The starting design is a 116-residue nanobody directed at a DUF771 domain-containing protein from Lactococcus. All structures and effects described here are computed, not measured.

Target: MEQQMLTAQVTLVIPEDKVLIDKVEYQELKKSHLVTIDSMQEFCSYAGWSPDTMTKILLKPSIRNSIDIERNEEGWAYYGLGQGNHWWFLAEQAMDFIKNDLKKYIGK

Starting design: QVQLQESGGGLVQAGGSLRLSCVASGRSISNDLVVWFRQAPGKERKFVAAINGSRIFYAESVKGRFTISRDNAKNTVHLQMNSLKPEDTAVYYCHSTSRETSKRYWGKGTQVTVSS

This is the structural model for those sequences.
């Protein structure tokens, strides 16, 4: 049985305490409020790299001495090496690294 | 004008307990990532525990002995340290990261000394 369709123009009022935004914009706003990235897998999902490749890059001494929060007060990565430990990252610095610095280490 | 102040350190015998507090002034830390670090003389600073909303993380060396918690009414984060060992001897630092601004703040540290 085919359903009959009726089309009408409707005016919708956005409540004063609400904003209409698309789904993609909402997801970008959620990302901007992240404080941490809570795993190597999540970090790699933002970079588009495999965990193996990313780990090799982050273990380079020049990088680790700069970003390891245990080695540098300005560090932003916790190196979750060993059983029972998990990587985590300060989100803003980690995303900045992906956007601005990561390409320096590709193929080198 | 944001300041973090650690307290509750001191001298304790092995097997004993201490409760550290990190009190913030100048802003609320209720939504912050708050992290405890420690640094023994001549050693690198080490992660101890972190609290981020409902997420809590511990270094493996302190799991089951230390408990991090948040008291938002007092703008304070606590580190309950039980079954203390001489290797827990260090200056303990509180660190916070603002959810709103991503600014980072360090406390000045409190000494914990565990005698054998």
């Amino acid at each position: 049985m085919e359903q009959q369709m009726l089309t009408a123009q409707v005016t919708l009022v956005i409540p004063e305490d609400k904003v209409l935004i698309d789904k993609v914009e909402y997801q970008e706003l959620k990302k901007s409020h992240l404080v941490t990235i809570d795993s190597m897998q999540e970090f790699c999902s933002y970079a588009g790299w495999s965990p193996d490749t990313m780990t090799k890059i982050l273990l380079k001494p020049s990088i680790r001495n700069s970003i390891d929060i245990e080695r540098n007060e300005e560090g932003w990565a916790y190196y979750g090496l060993g059983q029972g430990n998990h990587w985590w990252f300060l989100a803003e610095q980690a995303m900045d690294f992906i956007k601005n610095d990561l390409k320096k280490y590709i193929g080198k | 004008q944001v300041q973090l102040q650690e307290s509750g350190g001191g001298l304790v015998q092995a097997g004993g307990s201490l409760r550290l507090s990190c009190v913030a002034s100048g802003r609320s830390i209720s939504n912050d990532l708050v992290v405890w670090f420690r640094q023994a003389p001549g050693k690198e600073r080490k992660f101890v525990a972190a609290i981020n909303g409902s997420r809590i993380f511990y270094a493996e060396s302190v799991k089951g002995r230390f408990t991090i918690s948040r008291d938002n009414a007092k703008n304070t984060v606590h580190l309950q340290m039980n079954s203390l060992k001489p290797e827990d001897t260090a200056v303990y630092y509180c660190h916070s990261t603002s959810r709103e601004t991503s600014k980072r703040y360090w406390g000045k540290g409190t000494q914990v000394t565990v005698s054998s």

Numbering is sequential along each chain, not by an antibody scheme. The nanobody sits mainly against target loops. Its CDR1 and CDR2 meet target Val35, Thr36 and Asp38, while framework residues Phe37, Arg45 and Phe47 cover target Ile69, Glu73, Tyr78 and Trp88. CDR3 reaches target Leu90 and the helical Glu92. Each candidate is compared with the baseline, the best design up to that point.

## Candidate 1: p.Arg104Leu

With p.Arg104Leu, predicted binding worsens. In CDR3, arginine hydrogen-bonds to the backbone of target Glu73, Glu74 and Gly75 and rests on Leu90. Leucine only leans against Glu74, and its inability to donate side-chain hydrogen bonds probably explains the loss.

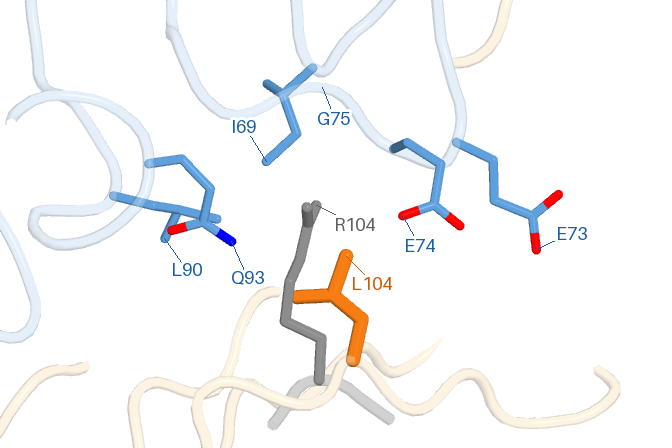
p.Arg104Leu (old side chain gray, new orange) is shown with target residues (blue) including Glu73, Glu74, Gly75 and Leu90. Throughout, dashed lines are the polar contacts of just the one model drawn; a bond that most other predictions lack is treated as absent in the text.

## Candidate 2: p.Leu33Tyr

The p.Leu33Tyr variant is predicted to be a much weaker binder than the baseline. This CDR1 leucine lies against target Val35 and Thr36. With tyrosine the complex cannot be modelled reliably, perhaps because the ring is too bulky.

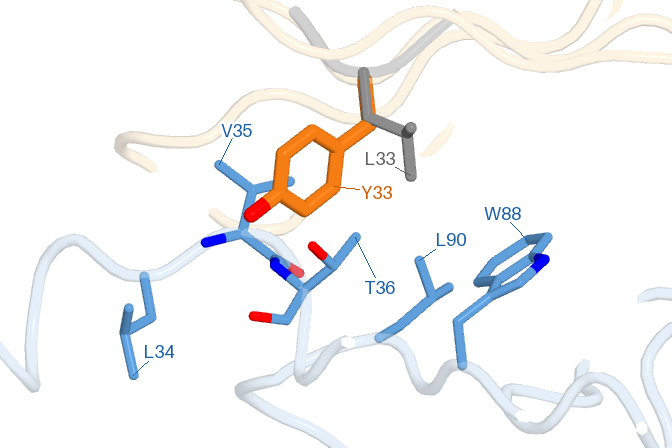
p.Leu33Tyr is laid onto the earlier pose, near target Val35, Thr36 and Trp88.

## Candidate 3: p.Phe57Leu + p.Arg99Trp

With p.Phe57Leu + p.Arg99Trp, the modelled nanobody binds more tightly. In CDR2, phenylalanine lay against the charged target Asp38, whereas leucine meets His86 and Trp88, plausibly better partners for a nonpolar group. In CDR3, arginine bonded to the backbone of target His33 and touched Val35; tryptophan rests on His33, with a backbone hydrogen bond to it.

Binder Leu33 also trades target Thr36 for Trp88, binder Val35 and Phe37 reach target Tyr78, and binder Arg45 loses its salt bridge to target Glu73. Neither mutation can be credited alone, and both enter the baseline.

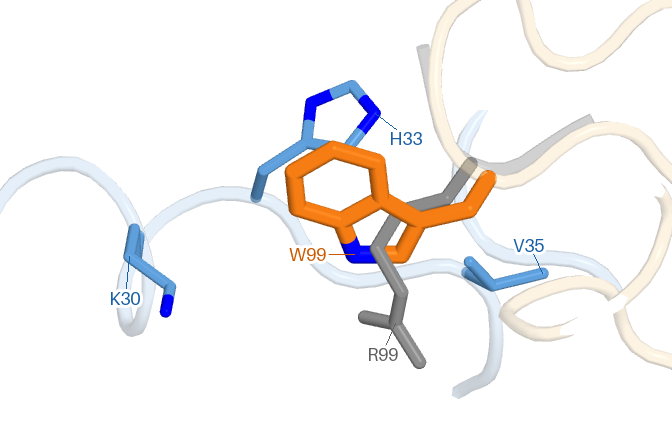
p.Arg99Trp is shown with target Lys30, His33 and Val35.

## Candidate 4: p.Leu33Ile

In the p.Leu33Ile variant, predicted recognition of the target is far poorer. Leucine now sits against target Trp88, and its isomer yields no dependable placement. Since tyrosine also fares badly, shape seems to matter beyond hydrophobicity.

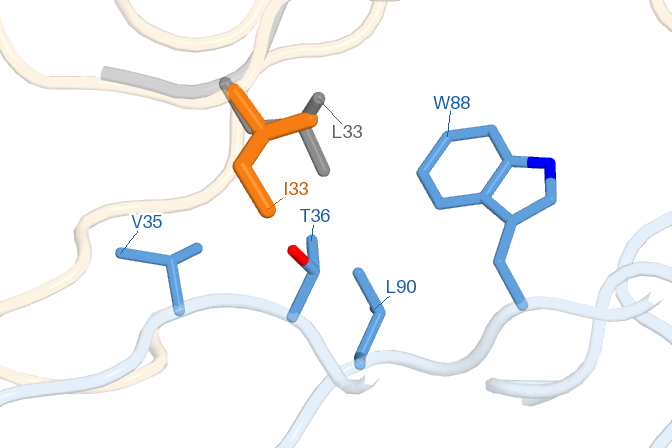
p.Leu33Ile is laid onto the earlier pose, near target Val35, Trp88 and Leu90.

## Candidate 5: p.Arg104Gln

The expected effect of p.Arg104Gln is stronger binding. Glutamine gives up arginine's bonds to target Glu73 and Glu74 but keeps the Gly75 backbone bond and the Leu90 contact. Binder Ser102 gains a backbone hydrogen bond to target Gln93. A shorter side chain that still donates hydrogen bonds may let CDR3 settle better. The mutation is carried forward.

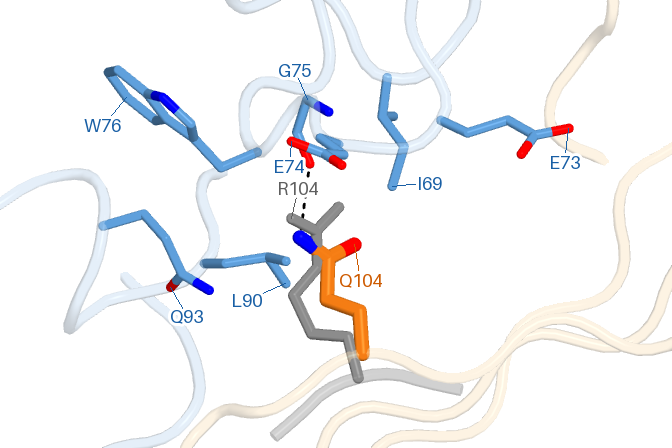
p.Arg104Gln is shown with target Glu73, Glu74, Gly75, Leu90 and Gln93.

## Candidate 6: p.Gln104Glu

With p.Gln104Glu, predicted binding worsens sharply. The glutamine bonded to target Gly75 and touched Leu90; the variant's position is uncertain. Glutamate has nearly the same shape, but it lacks the amide donor and would probably be repelled by target Glu73 and Glu74.

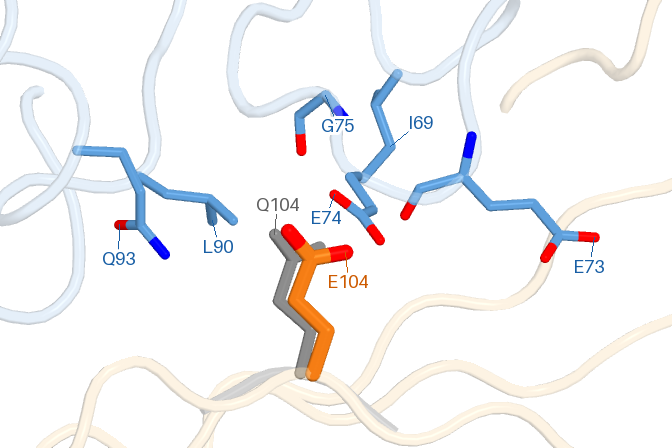
p.Gln104Glu is laid onto the earlier pose, near target Glu73, Glu74 and Gly75.

## Candidate 7: p.Val35Leu

Against the baseline, p.Val35Leu is a far weaker binder in the prediction. The CDR1 side chain shifts from target Tyr78 to Trp88. Binder Leu33 and Ala50 lose their hold on that tryptophan, and binder Phe37 loses target Tyr78, suggesting that the extra bulk displaces its neighbours.

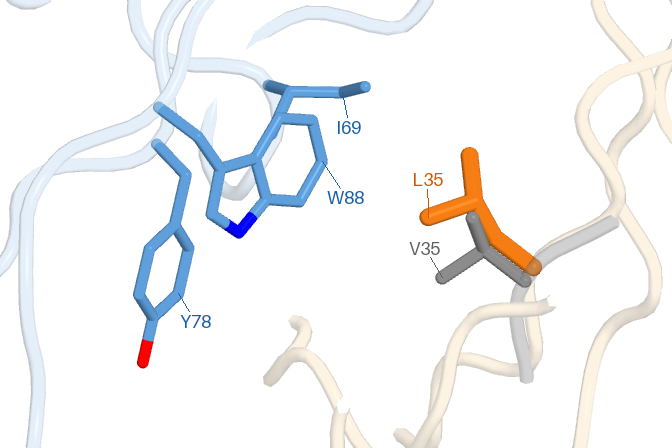
p.Val35Leu is shown with target Ile69, Tyr78 and Trp88.

## Candidate 8: p.Ser102Asp

With p.Ser102Asp, the nanobody is expected to bind much less tightly. The CDR3 serine hydrogen-bonds to target Glu92 and has a backbone bond to Gln93. No trustworthy arrangement emerges with aspartate, which would presumably put like charges side by side.

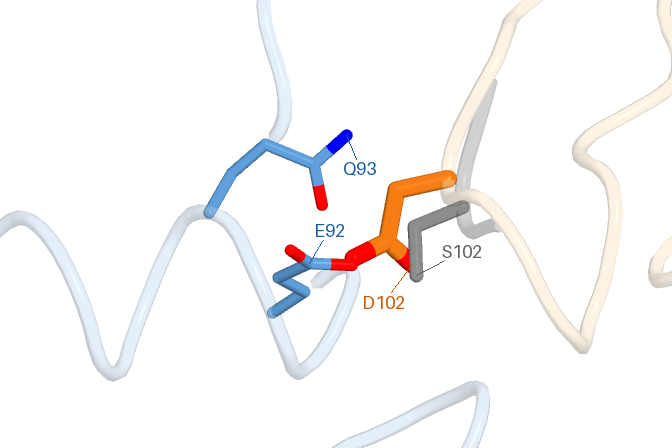
p.Ser102Asp is laid onto the earlier pose, beside target Glu92 and Gln93.

## Candidate 9: p.Leu57Ile + p.Thr101Asp

In the p.Leu57Ile + p.Thr101Asp variant, computed recognition is poorer. Isoleucine keeps leucine's contacts with target His86 and Trp88, and CDR3 residue 101 only grazes target Glu92 before and after. The contacts do not explain the decline or assign it to either mutation.

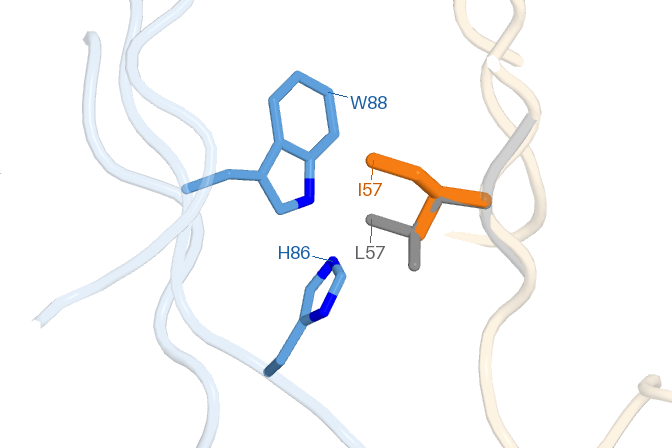
p.Leu57Ile is shown with target His86 and Trp88, the old binder laid onto the new pose.

## Candidate 10: p.Leu33Tyr + p.Ala50Pro

The predicted effect of p.Leu33Tyr + p.Ala50Pro is much weaker binding. Both original residues, in CDR1 and CDR2, press against target Trp88, and the variant cannot be placed with confidence. Tyrosine alone was damaging in an earlier baseline, so proline's contribution is unknown.

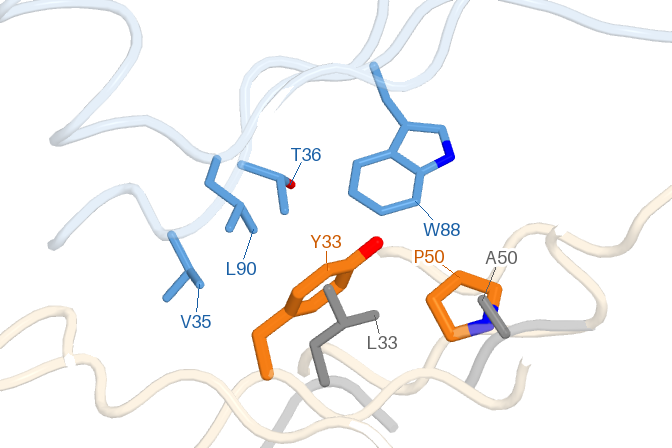
p.Leu33Tyr + p.Ala50Pro is shown with target Val35, Thr36, Trp88 and Leu90.

## Candidate 11: p.Val35Arg + p.Trp99Asn

With p.Val35Arg + p.Trp99Asn, computed binding falls steeply. In the baseline, the valine rests on target Tyr78, while the tryptophan only brushes target His33 and Val35. The variant has no reliable model. A long, charged arginine could disrupt the aromatic patch, although the two effects cannot be separated.

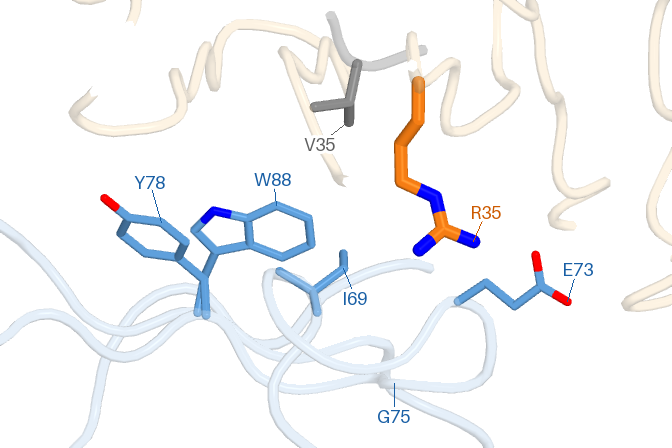
p.Val35Arg is shown with target Ile69, Tyr78 and Trp88.

## Candidate 12: p.Leu57Val

The p.Leu57Val variant is predicted to be a far weaker binder than the baseline. Leucine's contacts with target His86 and Trp88 become marginal, and binder Ser102 loses its bond to target Gln93. Valine is probably too short to reach these rings.

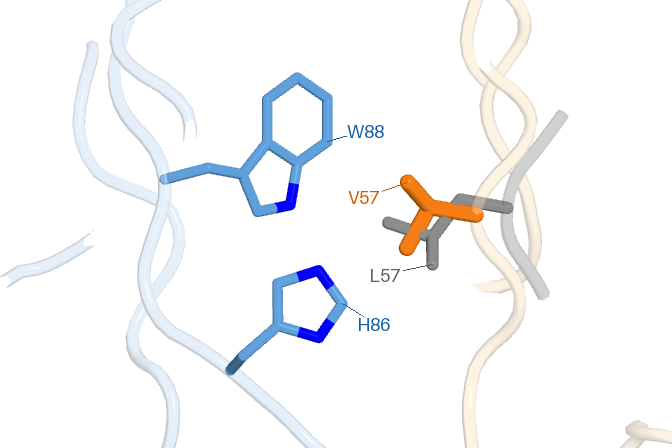
p.Leu57Val is shown with target His86 and Trp88.

## Candidate 13: p.Asn52Gln

With p.Asn52Gln, the modelled nanobody binds more tightly. In the baseline, this CDR2 asparagine only skims target Val35 and Thr36. Glutamine settles against that valine, apparently because its extra methylene closes the gap, and binder Arg45 gains contact with target Glu70. The mutation joins the baseline.

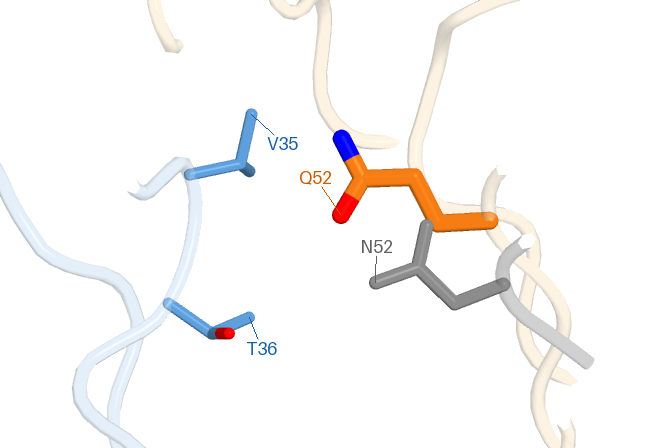
p.Asn52Gln is shown with target Val35 and Thr36.

## Candidate 14: p.Thr97Ala

In the p.Thr97Ala variant, predicted recognition is far poorer. The CDR3 threonine rests on target Val35, whereas alanine meets Leu90, and binder Leu33 also loses that valine. Binder Val35 gains target Tyr78, and binder Arg45 trades target Glu70 for a salt bridge with Glu73. Alanine may be too small to hold the original arrangement.

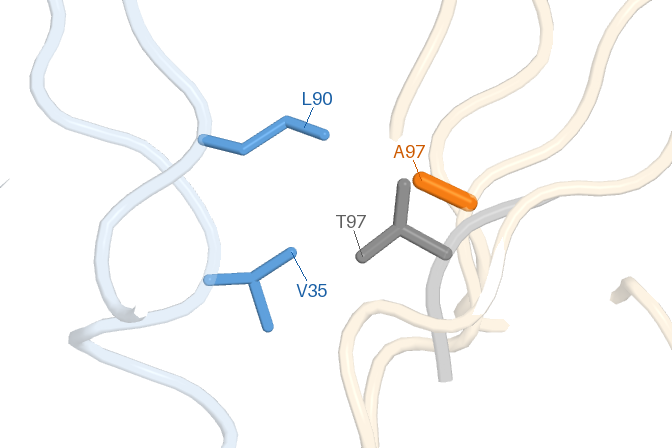
p.Thr97Ala is shown with target Val35 and Leu90.

## Candidate 15: p.Thr97Leu

The expected effect of p.Thr97Leu is much weaker binding. Leucine keeps threonine's contact with target Val35 and adds Leu90, while binder Arg45 gains a salt bridge to target Glu73. These gains do not explain the result. Together with alanine, it suggests a need for threonine's size or hydroxyl.

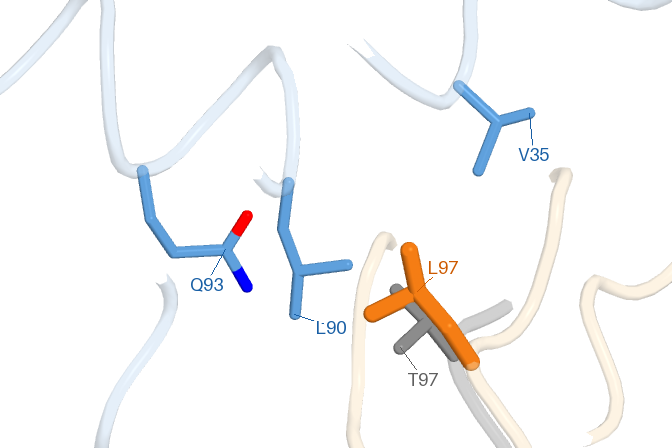
p.Thr97Leu is shown with target Val35, Leu90 and Gln93.

## Candidate 16: p.Arg55His

With p.Arg55His, predicted binding worsens greatly. The CDR2 arginine hydrogen-bonds to target Thr36 and forms a salt bridge with Asp38. Histidine hardly reaches Asp38, and binder Arg45 loses target Glu70. Being shorter and mostly uncharged, histidine probably cannot sustain the pairing.

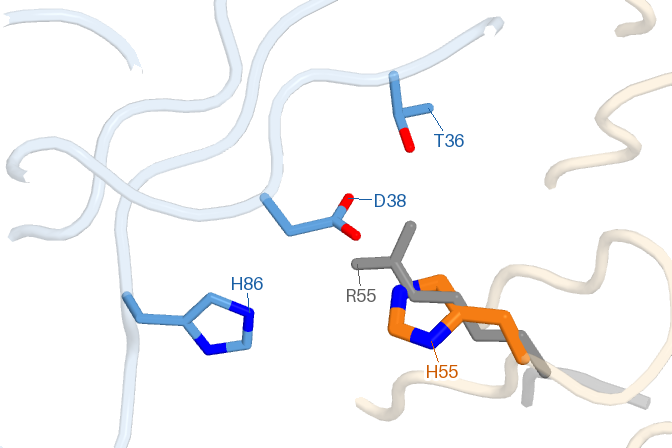
p.Arg55His is shown with target Thr36, Asp38 and His86.

## The resulting design and the target's preferences

The best design carries p.Asn52Gln + p.Phe57Leu + p.Arg99Trp + p.Arg104Gln. It is predicted to bind far better than the start, with a confidently modelled interface.

Final design: QVQLQESGGGLVQAGGSLRLSCVASGRSISNDLVVWFRQAPGKERKFVAAIQGSRILYAESVKGRFTISRDNAKNTVHLQMNSLKPEDTAVYYCHSTSWETSKQYWGKGTQVTVSS

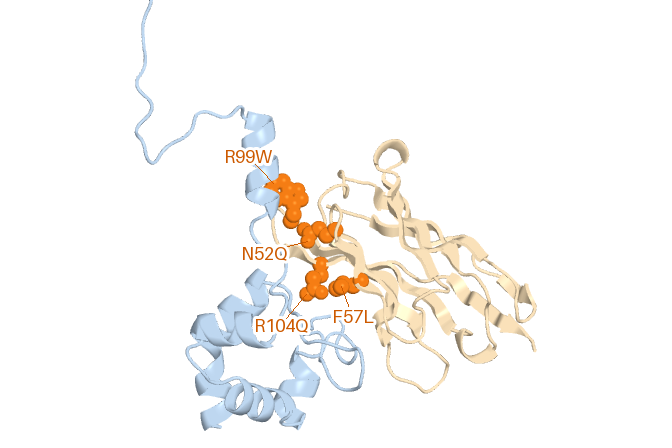
The final complex shows the target in pale blue, the binder in pale orange and the changed side chains as orange spheres.

The predictions favor a closely fitted nonpolar core. Binder Leu33, Phe37, Phe47, Ala50 and Leu57 cover the patch around target Tyr78 and Trp88, while binder Leu33, Gln52 and Thr97 surround target Val35. Binder Trp99 ends up against target Lys30 and Lys31, though its separate value is untested.

Around this core, they favor complementary polar groups: binder Arg55 for target Asp38, Ser102 for target Glu92, and a neutral donor, Gln104, for the backbone of target Gly75. Framework Glu44 and Lys46, never varied, form salt bridges with target Arg71 and Glu70, respectively.

The predictions argue against acidic residues at binder positions 102 and 104, leucine at 104, extra bulk at 35, and shorter side chains at 55 and 57. They also disfavor exchanging binder Leu33 or Thr97, where both modest and larger changes carry a heavy predicted cost.